The starting design was a 124-residue nanobody modelled against an IS30 family transposase from Francisella noatunensis, or possibly one domain of it. It lay across the target's strands, holding on through its framework as well as its loops.

Target sequence: MSERPSSANRKNLYHFEGDTIVGKDHKGAIVTMVDRASRFTILAKSIDRTANSINRILYKVSNGHKILTATFDNGKEFAKHKKLTSETGIKSILC

Starting nanobody: QVQLQESGGGLVQAGESLRLSCAASGGTISNYDMGWFRQAPGKEREFVASISWDGKEIYAMDFVKGRFTISRDNSKNTLYLQMNSLKPEDTAVYYCAAWRIPDDDIVILGSEYWGQGTQVTVSS

Predicted starting complex, target first:
Amino acid sequence: MSERPSSANRKNLYHFEGDTIVGKDHKGAIVTMVDRASRFTILAKSIDRTANSINRILYKVSNGHKILTATFDNGKEFAKHKKLTSETGIKSILC
Amino acid sequence: QVQLQESGGGLVQAGESLRLSCAASGGTISNYDMGWFRQAPGKEREFVASISWDGKEIYAMDFVKGRFTISRDNSKNTLYLQMNSLKPEDTAVYYCAAWRIPDDDIVILGSEYWGQGTQVTVSS
């Protein structure tokens, strides 16, 4: 029994730490998103790690899950953050 | 739903090696992509490495490349992580996870997809 989202900290939910991982042969990528408060984890396969592909994944995820912010270490994901914010309300935060 | 149990953690000195195992029960892992995550005290849980169901696609974070090797043996229903050249910053609880990728290539790793974790502690 390891599920422990705190109801007392609901205002901290939906802020995700994201990563992109390129495959060993530079084919494809994995996108991970972990809620900082609950550790709820989203994992997605992508055909590449371009900003367009990452933003398409974020768009799909936002249709099924509440996301307030998503922070990624790779500056290329942030090249599309204005468009994503205007279409979904998700804030992409440059690290 | 398979149940996962990690083992092989422990206390080691910097530069030493450990091999983690993740044994599955309640089903075969042959249809599952699998991976390792870790969580250090006070830090977010982070992806370490994954390997596809057939072993052909391997993904690993840059911070472990050249040091950690993920592998699987479907006949033993087990996932492995060989950790070489360990550093104090590798200290964390290591979690095994197994998942199927649905048609839209997005999966949600709720609590049922994780093992209980094994502690790795690397002293200076």
């Amino acid at each position: 029994m390891s599920e422990r989202p705190s109801s007392a900290n609901r205002k901290n939910l939906y802020h995700f730490e994201g990563d992109t991982i390129v495959g060993k042969d530079h084919k494809g990528a994995i996108v991970t998103m972990v809620d900082r408060a609950s550790r709820f984890t989203i994992l997605a396969k992508s055909i590449d790690r371009t900003a367009n592909s990452i933003n398409r994944i974020l768009y799909k995820v936002s249709n099924g899950h509440k996301i307030l912010t998503a922070t990624f270490d790779n500056g290329k994901e942030f090249a599309k953050h204005k468009k994503l914010t205007s279409e979904t309300g998700i804030k992409s935060i440059l690290c | 739903q398979v149940q996962l149990q990690e083992s092989g953690g422990g206390l080691v000195q910097a530069g030493e090696s450990l091999r983690l195992s993740c044994a599955a029960s309640g089903g075969t892992i042959s249809n599952y992509d699998m991976g390792w995550f870790r969580q250090a005290p006070g830090k977010e849980r982070e992806f370490v490495a994954s390997i596809s169901w057939d072993g052909k696609e391997i993904y690993a974070m840059d911070f472990v490349k050249g040091r950690f090797t993920i592998s699987r043996d479907n006949s033993k229903n087990t996932l492995y992580l060989q950790m070489n050249s360990l550093k104090p910053e590798d200290t964390a609880v290591y979690y095994c996870a197994a998942w199927r990728i649905p048609d839209d290539d997005i999966v949600i790793l709720g609590s049922e997809y994780w093992g209980q974790g094994t502690q790795v502690t690397v002293s200076s």

Numbering runs sequentially along each chain and follows no antibody scheme. In CDR3, the backbones of Asp105, Val107 and Leu109 hydrogen-bonded to those of target Lys45, Leu43 and Thr41, much like an added strand. In CDR2, Tyr59 rested on a patch around target Ile21 and Ile30. The nanobody's Asp33 and Glu57 formed salt bridges with target Lys45, while framework residues Phe37, Phe47 and Met61 covered more of the sheet.

All structures and changes in binding described here were computed, not measured. Each variant was built from the best design so far, called the reference, and compared with it.

## Variant 1: L109V

The predicted verdict on L109V, in CDR3, was an impaired binder. Leu109 had lain against target Thr41 and shared a backbone hydrogen bond with it. With valine, no reliable pose emerged. Valine is shorter and branches right beside the backbone, so it may have fitted this end of the paired strand poorly. Leucine stayed.

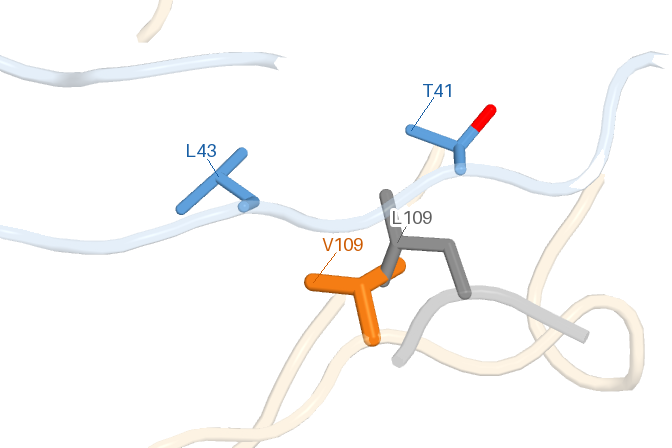
L109V laid onto the reference pose near target Thr41 and Leu43, with the old side chain gray, the new one orange and target residues blue. Here and below, any dashes link polar atoms that lie close in one sampled model; the text counts only contacts that most of the models share.

## Variant 2: I101L

Following I101L in CDR3, the nanobody was predicted to bind more strongly. Both side chains leaned on target Lys45, whose long hydrocarbon stem offers a surface for nonpolar neighbors. Elsewhere, binder Arg45 picked up target Arg39, and binder Ile108 let go of target Ile42. Moving the branch one carbon outward may have eased the fit, though the contacts gave no clear reason. This variant became the reference.

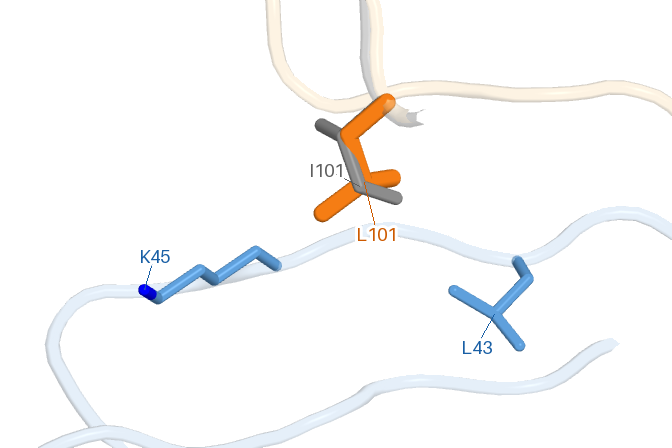
I101L beside target Leu43 and Lys45.

## Variant 3: G110N and S111D

With G110N and S111D in CDR3, the modelled interface was likely better than the reference's. Neither original residue had a steady partner on the target. Asn110 now grazed target Phe40, while Asp111 still had no lasting contact. Binder Ile108 regained target Ile42, and binder Glu44 lost target Arg36.

Replacing a flexible glycine could have steadied the loop, but the swaps arrived together and neither could be credited alone. Both were carried forward.

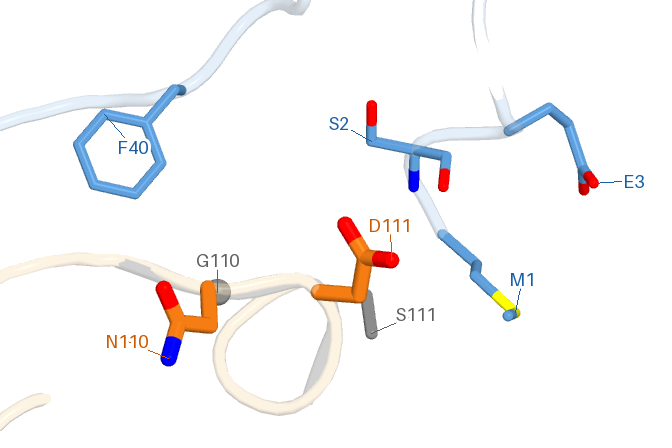
G110N and S111D with target Met1, Ser2, Glu3 and Phe40.

## Variant 4: N31T

The computed effect of N31T, in CDR1, was roughly neutral for binding. Neither asparagine nor threonine touched the target consistently, so exchanging one small polar side chain for another probably had little to act on. The swap was not kept.

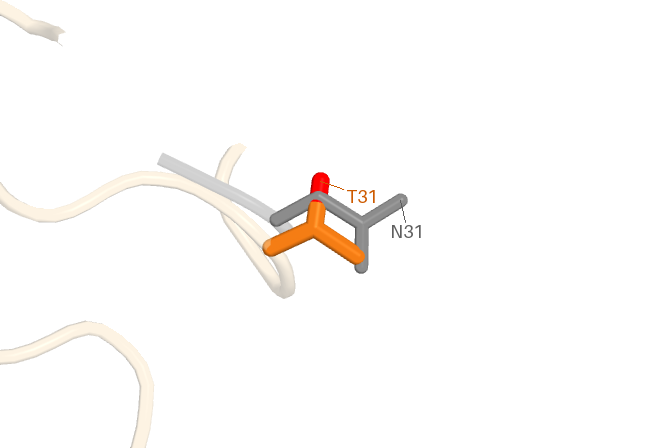
N31T, with no target residue close enough to draw.

## Variant 5: T28S and I108P

Pairing T28S in CDR1 with I108P in CDR3 gave a severely impaired binder in the prediction. Position 28 had no steady target contact before or after. Ile108 had nestled against target Phe40, Ile42 and His65, whereas Pro108 only brushed target Leu43, and the nanobody sat in a different pose.

Leaving that largely nonpolar patch plausibly contributed to the loss, but this pair did not isolate either swap. The reference was unchanged.

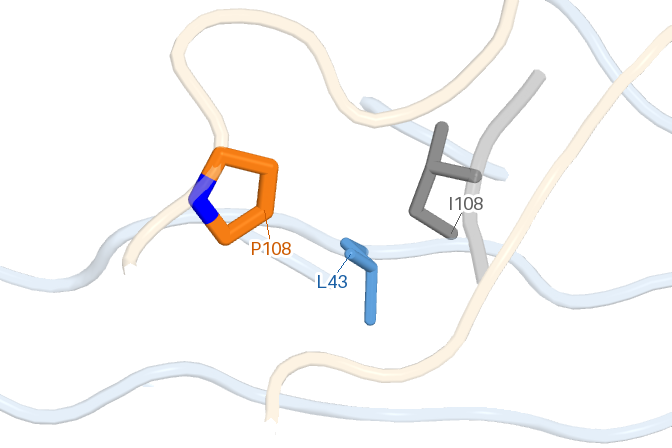
I108P near target Leu43, with the old binder laid onto the new pose.

## Variant 6: W99F, D105G and I108P

After the three CDR3 swaps W99F, D105G and I108P, binding was predicted to be stronger. Phe99 covered target Leu43, as the larger tryptophan had. Gly105 gave up the aspartate's packing against target Lys45 but preserved the backbone hydrogen bond. Pro108 held target Phe40 and His65, though not Ile42. Nearby, binder Phe37, Tyr59 and Leu101 gained target Leu43, Gly28 and Ile30 respectively, while binder Arg45 lost target Arg39.

Proline could therefore be accommodated at 108. It has no backbone NH to donate, but the strand's hydrogen bonds here came from its neighbors, 107 and 109. Perhaps the flexible glycine or the smaller aromatic ring let the loop settle around it this time. All three swaps entered the reference, with the credit belonging to the set.

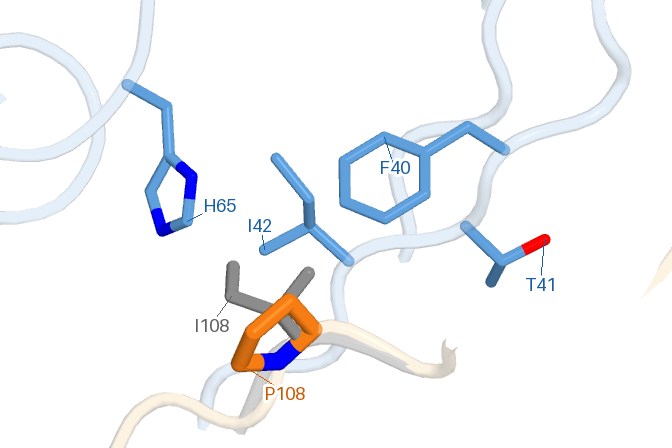
I108P among target Phe40, Thr41, Ile42 and His65.

## Variant 7: D104T and G105P

For D104T with G105P, both in CDR3, the modelled interface was likely far worse than the reference's. Asp104 and Gly105 had each made a backbone hydrogen bond with target Lys45, and the variant could not be placed with confidence. Unlike position 108, position 105 took part directly in the pairing, so proline's missing NH and restricted angles were a reasonable suspect. A role for D104T could not be excluded, and both swaps were dropped.

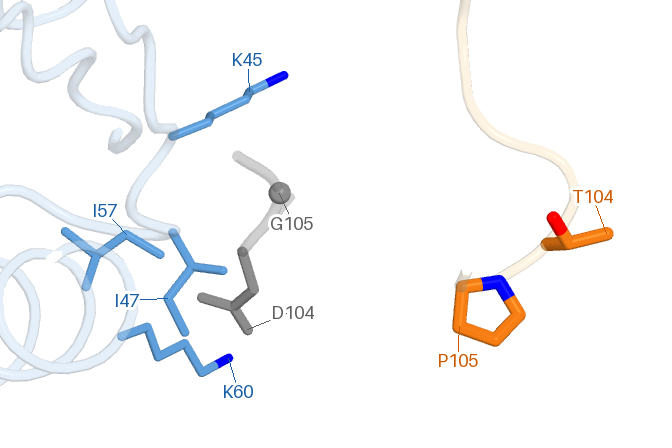
D104T and G105P laid onto the reference pose, with target Lys45, Ile47, Ile57 and Lys60.

## Variant 8: T28S, I58T and P102D

Together, T28S, I58T and P102D, one in each CDR, were computed to be highly unfavorable for binding. In the reference, Ile58 hydrogen-bonded through its backbone to target His26, Pro102 lightly touched target Lys45, and Thr28 had no stable partner. The variant had no dependable pose. The two positions at the interface seemed likelier causes, but their effects could not be separated here. None of the swaps was kept.

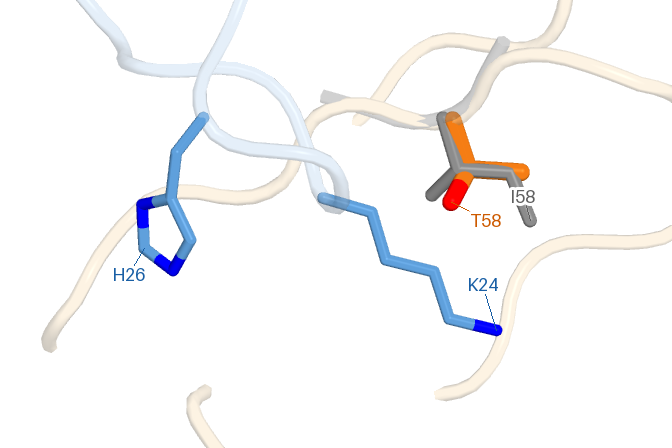
I58T with target Lys24 and His26.

## Variant 9: N31T

On the updated reference, N31T was again predicted to give an essentially equivalent binder. Position 31 lacked a steady target contact with either side chain, which suggested that the changes in CDR3 had not brought this part of CDR1 into play. Asn31 remained.

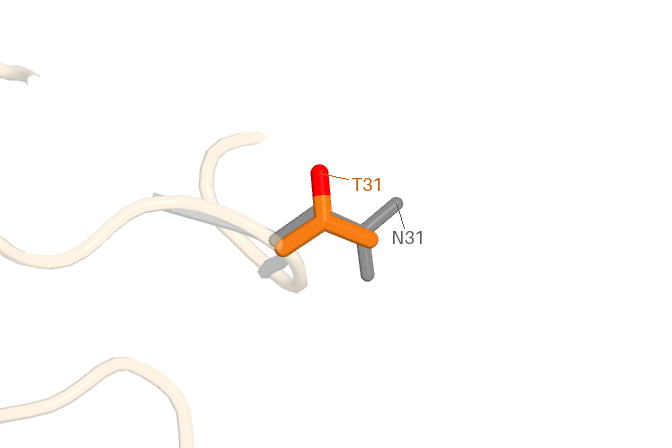
The N31T swap, with no target residue within drawing range.

## Variant 10: I58T

Following I58T alone, the nanobody was expected to bind far more weakly. Where Ile58 had offered a backbone hydrogen bond to target His26, the threonine variant yielded no trustworthy pose. This CDR2 swap was thus enough by itself to produce a loss like that of variant 8.

Threonine can make the same backbone bond, so the contact did not explain the result. The more hydrophobic isoleucine may have helped support the loop in this background, and it was retained.

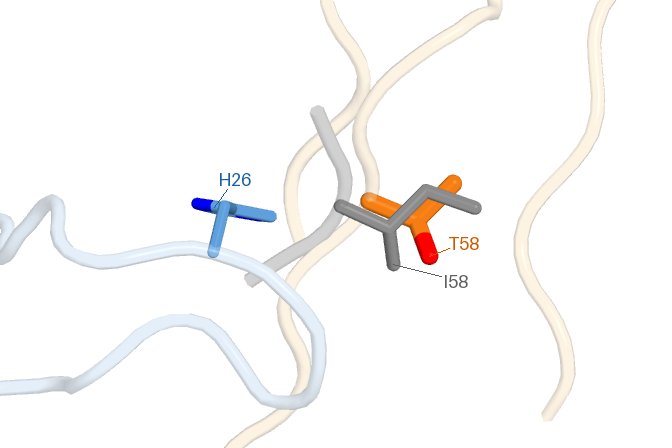
I58T laid onto the reference pose beside target His26.

## Variant 11: T28S and R100N

With T28S in CDR1 and R100N in CDR3, the modelled interface was likely about equal to the reference's. Neither position engaged the target steadily, before or after. Although Arg100 sat between two contacting residues, its own length and charge appeared dispensable. The result also made T28S a less likely cause of the earlier losses. The reference stood.

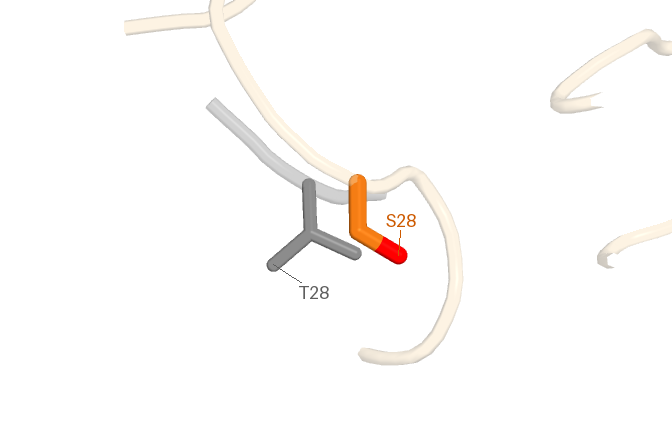
T28S, with no target residue near enough to show.

## Variant 12: S50D, I106L and P108F

The predicted effect of S50D in CDR2, combined with I106L and P108F in CDR3, was strongly unfavorable. Ser50 had skimmed target Ile30, Ile106 had pressed against Ile57, Lys60 and Val61 on the target's helix, and Pro108 had met target Phe40 and His65. No convincing pose remained.

Aspartate might have put a charge against a nonpolar surface, leucine might have matched the helix less well, or phenylalanine might have been too bulky. These possibilities could not be told apart, and all three swaps were discarded.

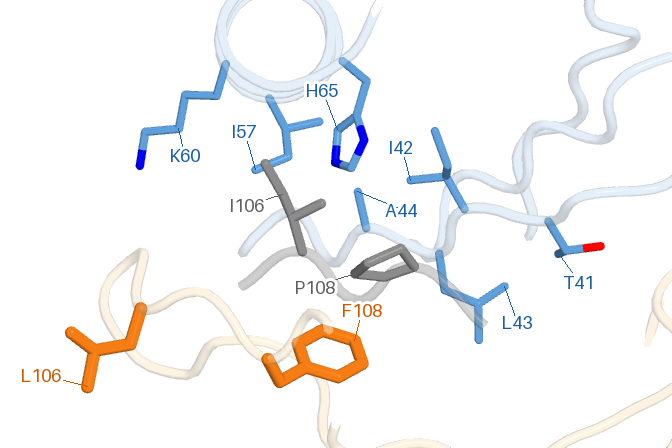
I106L and P108F laid onto the reference pose, with target Thr41, Ile42, Leu43, Ala44, Ile57, Lys60 and His65.

## Variant 13: T28S, I58T and E112A

The computed verdict on T28S and I58T plus the CDR3 swap E112A was a roughly equivalent binder. Thr58 bonded to the backbone of target Lys24 in place of the bond to His26, and positions 28 and 112 had no steady contacts in either form. Binder Glu44 gained target Arg39, and binder Ile106 gained target Ala44. Against that, binder Phe37, Glu57 and Tyr59 lost target Leu43, His26 and Ile21 respectively.

The accompanying swaps apparently offset the cost of I58T, though no direct contact showed how. The reference did not change.

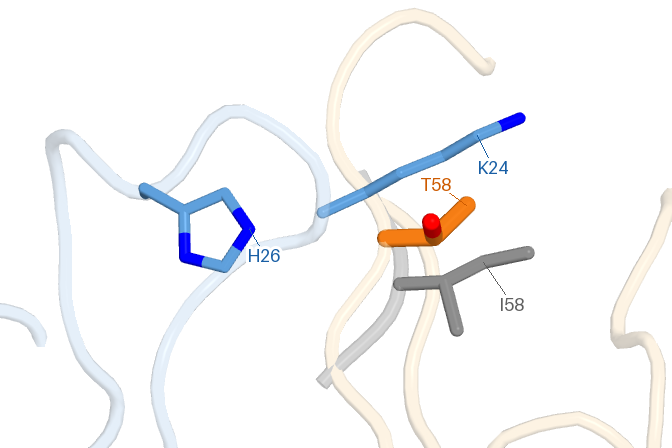
I58T alongside target Lys24 and His26.

## Variant 14: I58T and P102D

After I58T and P102D, predicted binding was much weaker. Thr58 again paired with the backbone of target Lys24, so that bond was not sufficient for recovery. Asp102 lost the proline's light touch on target Lys45 and formed no steady salt bridge in return. Binder Tyr59 also lost target Ile21 and His26, and binder Ile106 lost target Ile57.

Both loops seemed to have loosened, but since I58T alone had been so costly, the share due to P102D was unclear. Neither swap was adopted.

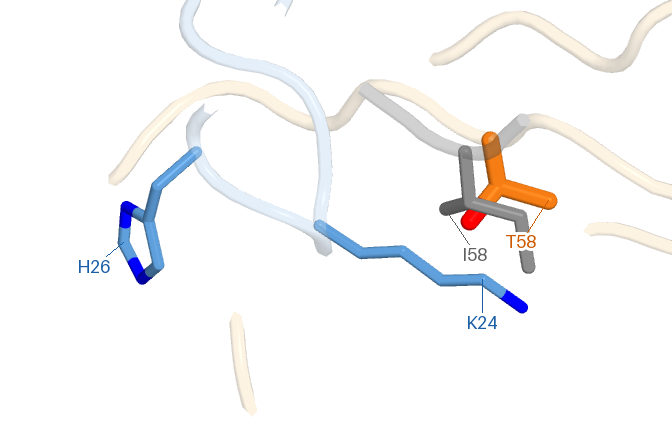
I58T near target Lys24 and His26.

## Variant 15: E57Y, Y59P and L101Y

With E57Y and Y59P in CDR2 and L101Y in CDR3, the computed interface was likely far poorer than the reference's. Glu57 had touched target His26 and formed a salt bridge with target Lys45. Tyr59 had spread over target Ile21, Val22, Gly23, His26, Gly28, Ala29 and Ile30, while Leu101 had sat among target Ile30, Leu43, Ala44 and Lys45.

The variant found no reliable placement. It removed a complementary charge and a broad aromatic surface while enlarging a well-packed side chain, and any of those could have hurt. The reference was kept.

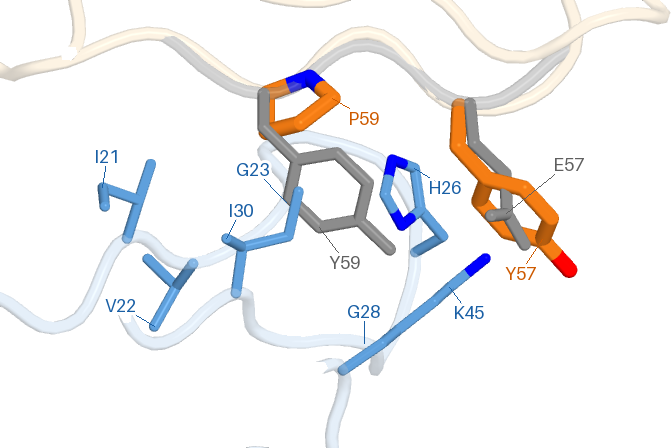
E57Y and Y59P laid onto the reference pose, with target Ile21, Val22, Gly23, His26, Gly28, Ile30 and Lys45.

## Variant 16: I58T and E112A

The modelled effect of I58T with E112A was about neutral for binding. Position 58 again traded its bond to target His26 for one to the backbone of Lys24. Binder Glu44, Asp104 and Ile106 gained target Arg39, Ile47 and Ala44 respectively, while binder Phe37, Phe47 and Glu57 lost target Leu43, Thr32 and His26.

Set beside variant 10, this showed that E112A could offset I58T without T28S. Glu112 had been near the like-charged target Glu3 in the starting design, so relief of repulsion was conceivable. However, neither the reference's Glu112 nor the new alanine held a steady target contact, leaving the mechanism unresolved. The pair was not carried forward.

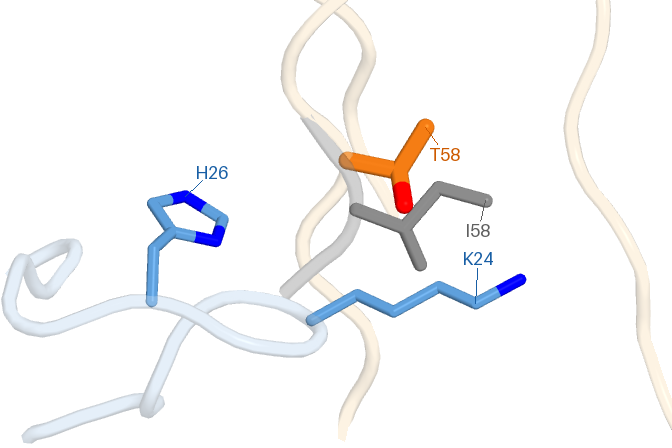
I58T next to target Lys24 and His26.

## The final design and what this target wants

The best design overall was variant 6, carrying W99F, I101L, D105G, I108P, G110N and S111D. It was predicted to bind far better than the start, with moderate confidence in the modelled interface.

Final nanobody: QVQLQESGGGLVQAGESLRLSCAASGGTISNYDMGWFRQAPGKEREFVASISWDGKEIYAMDFVKGRFTISRDNSKNTLYLQMNSLKPEDTAVYYCAAFRLPDDGIVPLNDEYWGQGTQVTVSS

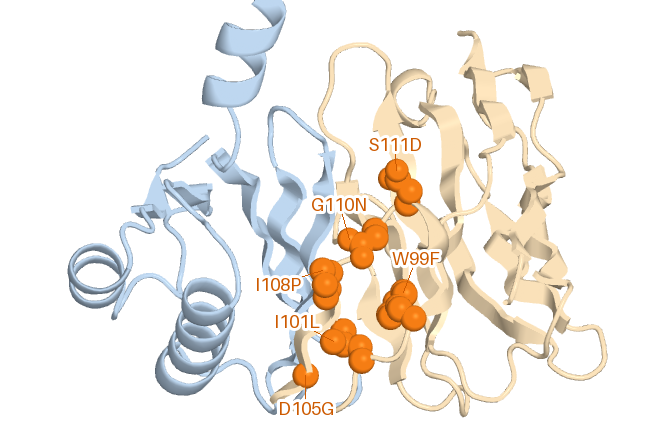
The whole final complex, with the target pale blue, the binder pale orange and side chains that differ from the start as orange spheres.

The predictions favored a CDR3 that paired with the target's strand, using the backbones of binder positions 104, 105, 107 and 109 against target Lys45, Leu43 and Thr41. Nonpolar side chains surrounded that pairing: Phe99, Leu101, Val107 and Leu109 on target Leu43, and Ile106 on the target's helix. Shape mattered, since leucine outperformed isoleucine at 101 and valine at 109. Phe99, Gly105 and Pro108 were favored as a set, as were Asn110 and Asp111.

The favored design also kept a broad aromatic, Tyr59, over the patch around target Ile21 and Ile30, with hydrophobic Phe37, Phe47 and Met61 on the sheet. Its acidic Glu57 and Asp103 complemented target Lys45.

The predictions argued against valine at 109, and against threonine at 58 unless Ala112 accompanied it. Combinations placing proline at 59 or 105, aspartate at 50, or large aromatics at 101 or 108 also fared badly, though none of those swaps was isolated. The swaps at binder positions 28, 31 and 100, which had no steady hold on the target, showed no sign of improving predicted binding.